Editing a minibinder against a bacterial NAD(P)-dependent oxidoreductase

Target oxidoreductase: MNETRYKDVVGYVGLGNMGSGIATHLVEVGVRLVVFDLNPEAIAAVVAKGAKSAGSLEELAATSAVIIVCVDPQKQVERVVDELAEFLRPGQTVIIQSSVSPALVIEMAETMAQKGVKLFDAPVSGSHEDRRNGTLSVLTGATAEGVEAERALLESIGRPLYLDALGGGEVAKLANNAIMTVTRLATIESLEFGRAFGVSEENLAKAIKISSGGSWVLDNWEYFDEQLRSGFTLRMSSKQSREIIETAENRGVHMRMTEAALEHSKIIHEARYAHLTGQEPQASASI

Starting 64-residue binder: MKTLAELVSEARSAIDRGEDNSEVLALIERVMDAVDEEGDDISPEMRERTDDLYDVAYNYLIFN

Here is the predicted structure of the unmutated complex.
């Protein structure tokens, strides 16, 4: 039996693809869930599974002991948290499941602490199937002791990993994305290197996967090539890489490889695109 | 003929519904084509919405 041990009412804000999957799972394992979203169809889908709905963030705050926020982009998180702050009471908890800057998490937590409200980050990592099965990694920006009251709820979402400090879950996502970004570009160049010596990409990939250069990026290489072949990768903004660099620099850390990736990304991706399609890319949007 | 705003909304809705990666990518391609067609006539607000869509779609296509 995979039923939850969490007993209090949970508010859930944001029923996009990620949030609807998690909310549905929480209902299925017996969490008493109240949901809010602006999209009435998204609400109806989760209510059909046994959730209740709130007509406003005020109503959600009034009925919930813990509120999970899973909206995007970051500016929407700010708006939701600011509105919730008008209605929250001492003893309530807010969990930020959305991807936001670690600095914003810390700032929001300080504001909420003035109201006697605990706030911490717990972004998730995992597949579509992990959402349905409750096996997401829950990257929790706290010590286990600091969020003991919420532990059963976190364990209903997935597998908590306690990352010591407030904002630590968001830091882990940024650090992982920094590695992924560099690895993607390095993989493109390595495959090109092998081709220049007559080694097929298929065989080189096999060799790398069983060696110390193996990576999640290479294990999922077909998805990256599909996005690039469509031209989509060439349209991506550099905003996330700049955020990683700036966030690290504010703490005295210089992300030299992420900076190099940001600098060379366009050239490396364009060369791969030309290889995949036989075409030259169209002009990209300005940075 | 659908507007850029309508295409962006359609693609975002497909992502929110959890549609297959191939269907989402096809909708993103239509958005990219509409962006190219409008060129410099795109308002700053609409460009921000399009960039937000691309960021959301990027994460979706990797992890779905």
């Amino acid at each position: 039996m995979n039923e939850t041990r969490y007993k209090d009412v949970v508010g859930y804000v944001g029923l996009g693809n990620m949030g609807s999957g998690i909310a549905t799972h929480l209902v299925e394992v017996g969490v008493r869930l109240v949901v809010f979203d602006l999209n009435p169809e998204a609400i109806a889908a989760v209510v059909a599974k046994g959730a209740k709905s709130a007509g406003s963030l005020e109503e959600l705050a009034a009925t919930s002991a813990v509120i999970i926020v899973c909206v995007d982009p970051q500016k929407q998180v700010e708006r939701v948290v600011d509105e919730l702050a008008e209605f929250l009471r001492p003893g309530q908890t807010v969990i930020i499941q959305s991807s936001v800057s670690p600095a914003l998490v810390i700032e929001m937590a300080e504001t909420m602490a003035q109201k006697g409200v605990k706030l911490f980050d717990a972004p998730v990592s995992g597949s579509h199937e992990d959402r349905r099965n409750g096996t997401l990694s829950v990257l929790t920006g706290a010590t286990a002791e600091g969020v003991e009251a919420e532990r059963a709820l976190l364990e209903s979402i997935g597998r908590p990993l306690y990352l010591d400090a407030l904002g630590g879950g968001e830091v882990a996502k940024l650090a992982n994305n920094a590695i992924m970004t560099v690895t993607r570009l390095a993989t493109i160049e390595s495959l090109e290197f092998g081709r220049a010596f007559g080694v097929s990409e298929e065989n080189l990939a096999k060799a790398i996967k069983i060696s110390s250069g193996g990576s999640w990026v290479l294990d999922n290489w077909e998805y990256f090539d599909e996005q690039l072949r469509s031209g989509f990768t060439l349209r991506m903004s550099s905003k996330q890489s700049r955020e990683i660099i700036e966030t690290a620099e504010n703490r005295g850390v210089h992300m030299r490889m992420t900076e190099a990736a940001l600098e060379h990304s366009k050239i490396i991706h364009e060369a791969r695109y030309a290889h995949l399609t036989g075409q030259e890319p169209q002009a990209s949007a300005s940075i | 003929m659908k507007t850029l705003a309508e295409l962006v909304s359609e693609a975002r809705s497909a992502i929110d519904r959890g549609e297959d990666n191939s269907e989402v990518l096809a909708l993103i391609e239509r958005v990219m084509d509409a962006v190219d067609e409008e060129g410099d006539d795109i308002s700053p607000e609409m460009r921000e919405r399009t960039d937000d869509l691309y960021d959301v779609a990027y994460n979706y296509l990797i992890f779905n």

The site centered on a hydrophobic patch formed by target F232 and M236, flanked by charged D72, K75, R235 and K239. Binder helices 2 and 3 covered the patch, while helix 1 reached target G16 and D72. All structures and outcomes here were predicted computationally, and none was tested experimentally. Each variant was made from, and compared with, the best design so far, the incumbent. Residues not marked as the target's belong to the binder.

The first variant was M46->L/D52->E/Y58->F/L61->F, all in helix 3. M46 had no steady contact, D52 paired with target K75 and K239, Y58 hydrogen-bonded to target R184, and both Y58 and L61 lay against target F232. The calculation had no clear preference, so the starting design stayed. F61 gained target Y223, but E52 lost the salt bridges and F58 the hydrogen bond, changes that may have cancelled.

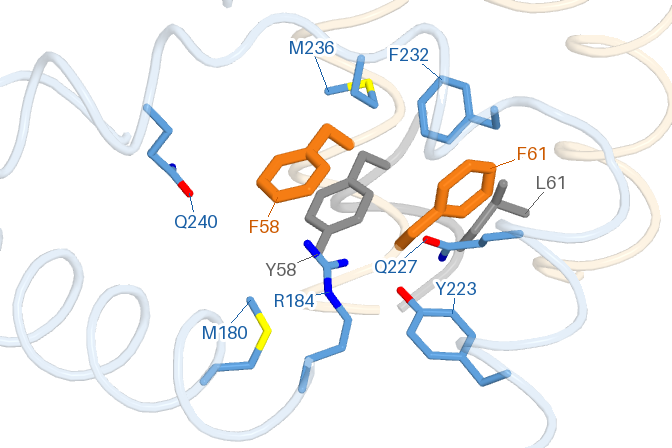
Y58->F/L61->F near target R184, Y223 and F232, with old side chains gray, new ones orange and target residues blue. Each close-up shows one of several predicted models, with close polar atoms joined by dashes; some don't hold up in repeat predictions, and the text doesn't count them.

In G18->H/M32->L/I62->S, loop residue G18 had grazed target N17, M32 in helix 2 had covered target G231, F232 and R235, and I62 in helix 3 had met target W216 and F224. The variant was disfavored. It could not be placed reliably, perhaps because hydrophobic contact was reduced on both helices.

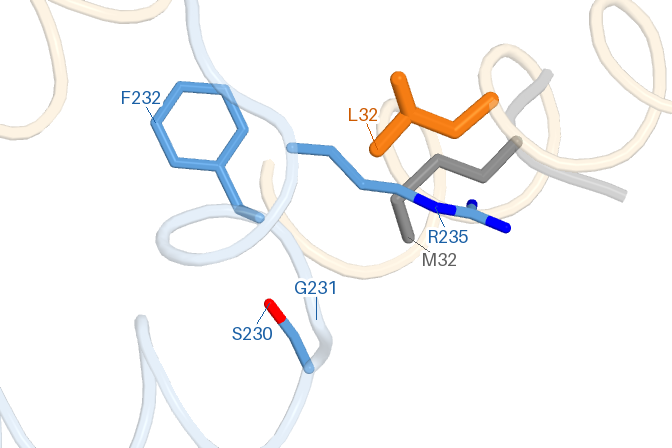
M32->L beside target G231, F232 and R235.

Y58->K/Y60->Q replaced two helix 3 tyrosines, one on the hydrophobic patch and one against target N17. The result was a tie, and the incumbent remained. K58 still lay on target F232 and M236, and Q60 hydrogen-bonded to target N17, suggesting that neither ring was essential.

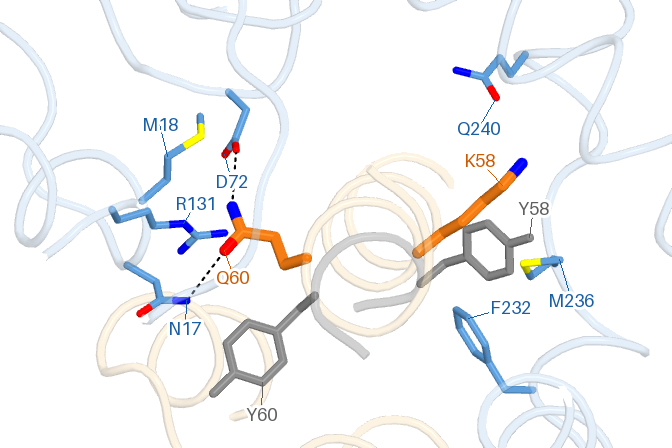
Y58->K/Y60->Q near target N17, F232 and M236.

D16->S/E48->R/Y54->Q/V56->L altered residues touching, respectively, target G16, K75, the F232 and R235 pair, and, faintly, D72. The calculation disfavored it and found no dependable binding mode. Plausibly, R48 repelled the lysine that glutamate had paired with, or Q54 could not replace the aromatic packing.

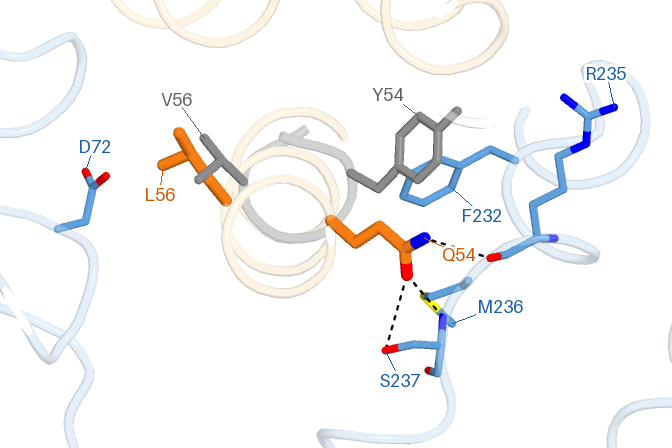
Y54->Q/V56->L near target D72, F232 and R235.

In helix 2, E29->Q/D33->Q neutralized one acid resting on target S230 and another with no steady partner. This variant was favored and became the incumbent. Q29 added a hydrogen bond to the backbone of target S230, a likely contributor, since an amide can donate where a carboxylate cannot.

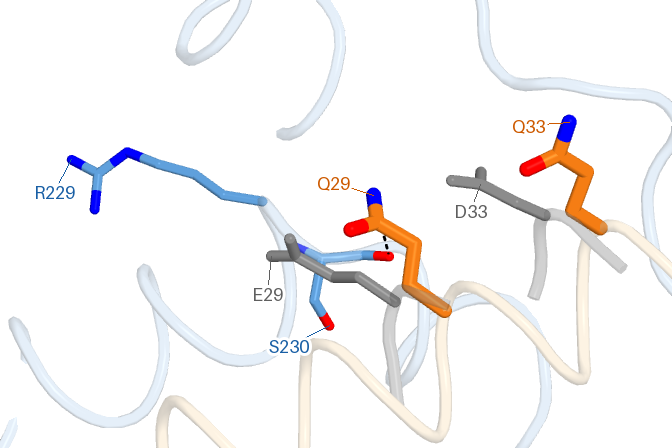
E29->Q/D33->Q near target R229 and S230.

Next came D16->E/L25->F/D55->T/L61->I. D16 had brushed target G16 and N17, L25 and L61 had both touched target F232, and D55 had formed a salt bridge with target K239. The variant was strongly disfavored. No reliable complex emerged; crowding by F25, the lost charge pair or two new beta-branched residues in helix 3 could have been responsible.

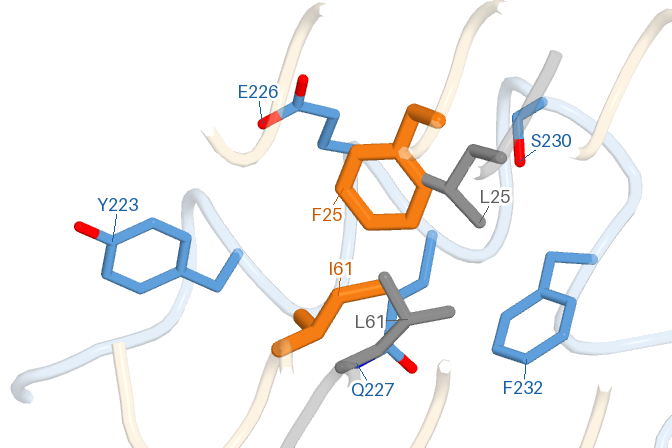
L25->F/L61->I among target Y223, Q227, S230 and F232.

D51->L/N64->D changed a helix 3 residue and the C-terminal residue, neither in steady contact with the target. The calculation was indifferent, and the edits were dropped. L51 reached target I287 and D64 skimmed target G126, S127 and R131, apparently too peripheral to matter.

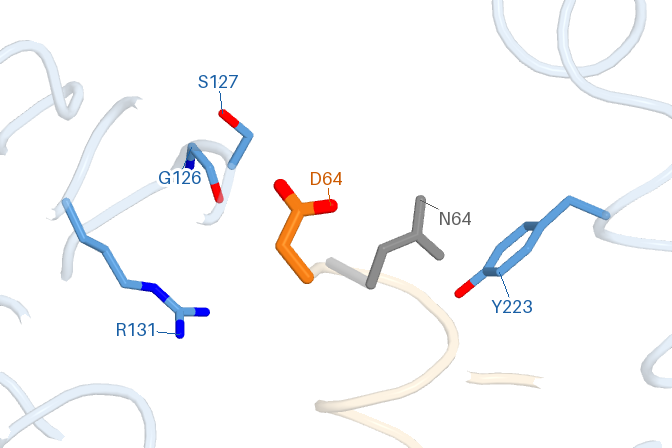
N64->D near target G126, S127 and R131.

In D16->P/I28->L/A57->I/I62->L, D16 had lain near target N17, I28 and A57 had pressed on target F232, and the I62 backbone had hydrogen-bonded to target Y223. The combination was disfavored. L28 and I57 retained target F232, but the R12 salt bridge to target D72 and the Q29 hydrogen bond disappeared. Proline may have disturbed helix 1.

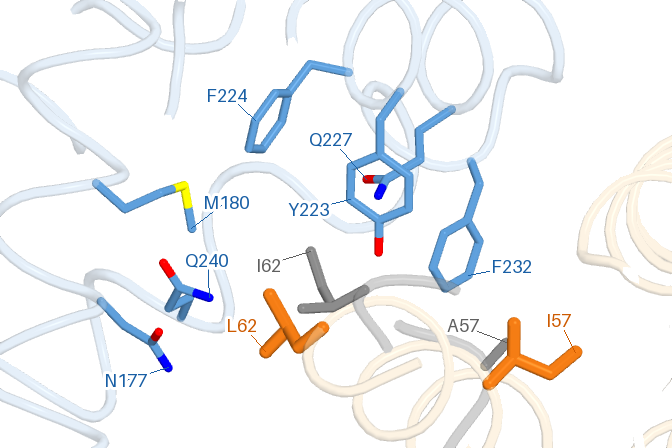
A57->I/I62->L near target M180, Y223 and F232.

D36->S/I62->M replaced the helix 2 acid paired with target R235 and the isoleucine beside target Y223. The calculation disfavored the pair. S36 hydrogen-bonded to target S284, M62 met target M180 and D51 took over the salt bridge, but these gains seemingly did not offset losing the D36 pairing and the Q29 hydrogen bond.

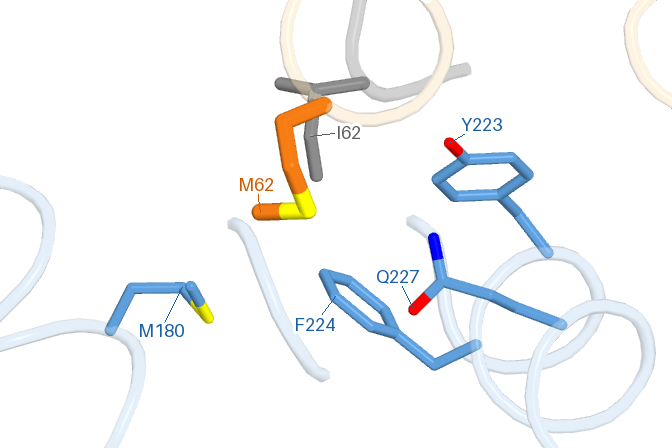
I62->M near target M180, Y223 and F224.

In N21->R/Y54->R/F63->Y, N21 and F63 had lightly touched target Y223, while Y54 had covered target F232, R235 and M236. It was heavily disfavored, and its placement became uncertain. R54 probably suited neither the hydrophobic patch nor the positive charge of target R235.

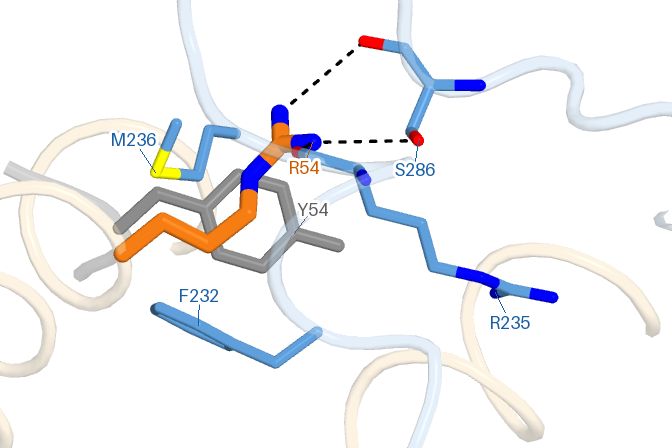
Y54->R beside target F232, R235 and M236.

Y58->Q/Y60->F/F63->Q edited three aromatics: Y58 on target F232, M236 and Q240, Y60 on target N17, and F63 loosely near target G126 and Y223. The calculation favored it, and all three edits were carried forward. Q58 kept the patch, F60 kept target N17, and Q63 made only glancing contacts, including target M18 and K173. These contacts did not clearly explain the gain.

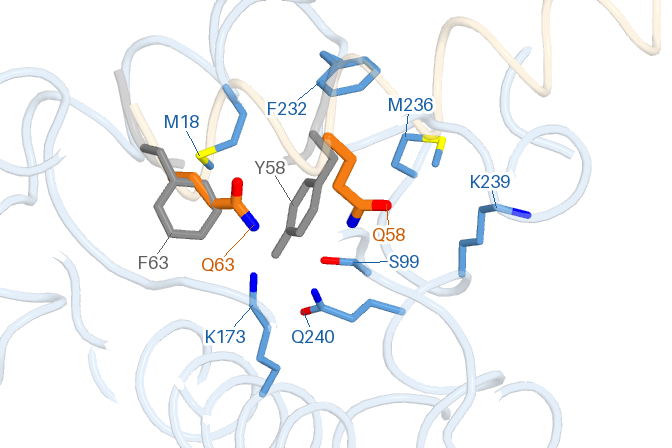
Y58->Q/F63->Q near target M18, K173, F232 and M236.

N21->W/Y54->F/L61->F/I62->N followed. N21 in helix 2 had scarcely reached target Y223, Y54 and L61 had lain on target F232, and the backbones of L61 and I62 had bonded to target Y223. Favored by the calculation, this became the incumbent. W21 spread over target Y223 and E226, both phenylalanines kept the patch, N62 made only faint contacts, and N59 gained a hydrogen bond to target D72. The broad indole may have helped outweigh losses that included the R12 salt bridge and Q29 hydrogen bond, though no edit was isolated.

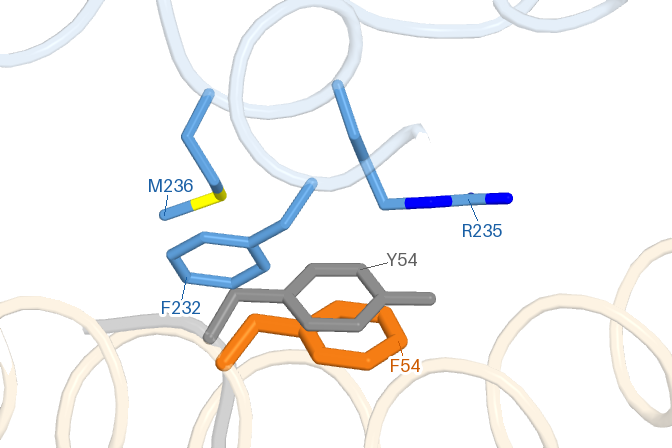
Y54->F against target F232, R235 and M236.

L25->Y/F54->I changed a leucine lying on target E226, Q227 and S230 and the ring covering target F232, R235 and M236. It was disfavored by a wide margin. Y25 met target S230 and F232, I54 touched target S237 instead of the patch, and M32 lost target G231 and F232. Adding bulk at 25 while removing it at 54 likely upset the central packing.

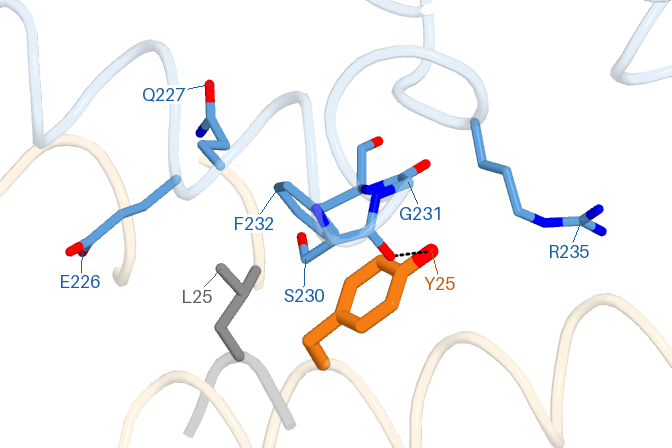
L25->Y near target E226, S230 and F232.

In D16->G/M32->I/D52->F/F60->Q, D16 and F60 had adjoined target N17, M32 had covered target F232, and D52 had paired with target K75. The calculation strongly disfavored it. The binder shifted, and although Q60 hydrogen-bonded to target N17, G16 lost the backbone bond there, I32 missed target F232 and F52 had no steady partner. E48 also parted from target K75, so several anchors seem to have failed together.

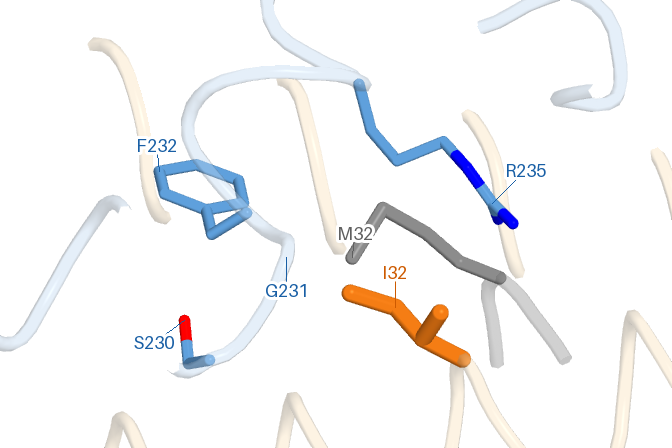
M32->I beside target G231, F232 and R235.

S22->K/E23->A/D41->S/D55->E changed three residues lacking steady contacts, along with D55, the partner of target K239. The variant was favored and replaced the incumbent. K22 in helix 2 formed a salt bridge with target E222, while E55 traded its bridge for contact with target P73 and a hydrogen bond to the target Q74 backbone. Either longer side chain may have helped; A23 and S41 stayed out of contact.

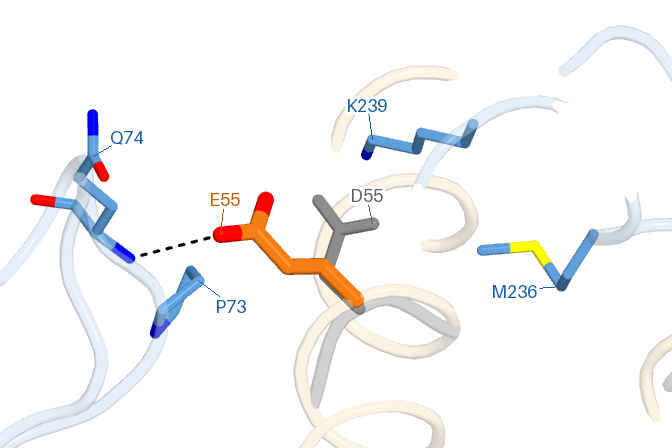
D55->E near target P73, Q74 and K239.

W21->L/Q29->D replaced the tryptophan spanning target E222, Y223 and E226 and the glutamine on target S230. The calculation disfavored the change. Both L21 and K22 lost target E222, and D29 hardly reached target S230, suggesting that the smaller side chains fell short along this edge.

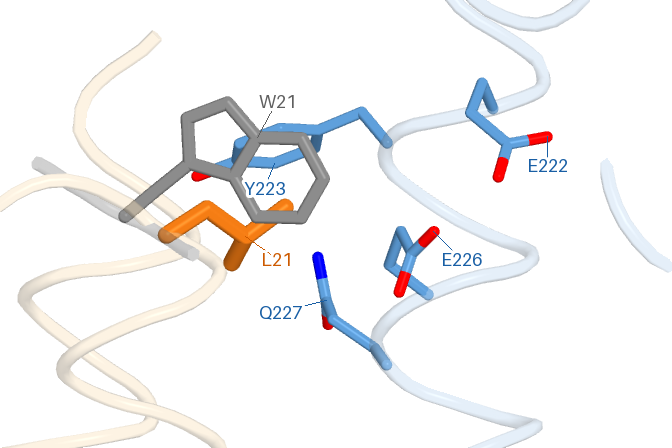
W21->L near target E222, Y223 and E226.

The best design, strongly favored over the start and with a confidently predicted interface, carried N21->W/S22->K/E23->A/E29->Q/D33->Q/D41->S/Y54->F/D55->E/Y58->Q/Y60->F/L61->F/I62->N/F63->Q.

Final binder: MKTLAELVSEARSAIDRGEDWKAVLALIQRVMQAVDEEGDSISPEMRERTDDLFEVAQNFFNQN

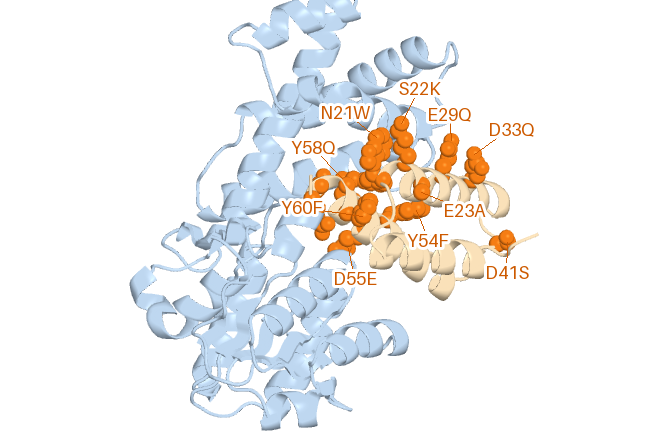
The final complex, with the target pale blue, the binder pale orange and side chains differing from the start as orange spheres.

Overall, the predictions favored enclosing target F232 with binder I28, M32, A57, F61 and an aromatic at 54, with leucine alongside at 25. Position 58 did not need a ring. Around this center they favored W21 and K22 facing target E222 to E226, a neutral amide at 29, acids at 36 for target R235 and at 48 and 52 for target K75, and E55 and N59 bonding to the target's D72 to Q74 stretch. Amides suited 62 and 63. Disfavored variants put nonaromatic residues at 54 or aromatics at 25, replaced M32 or D16, or removed the acids at 36, 48 or 52. Because edits always came in groups, these single-position preferences remain inferences.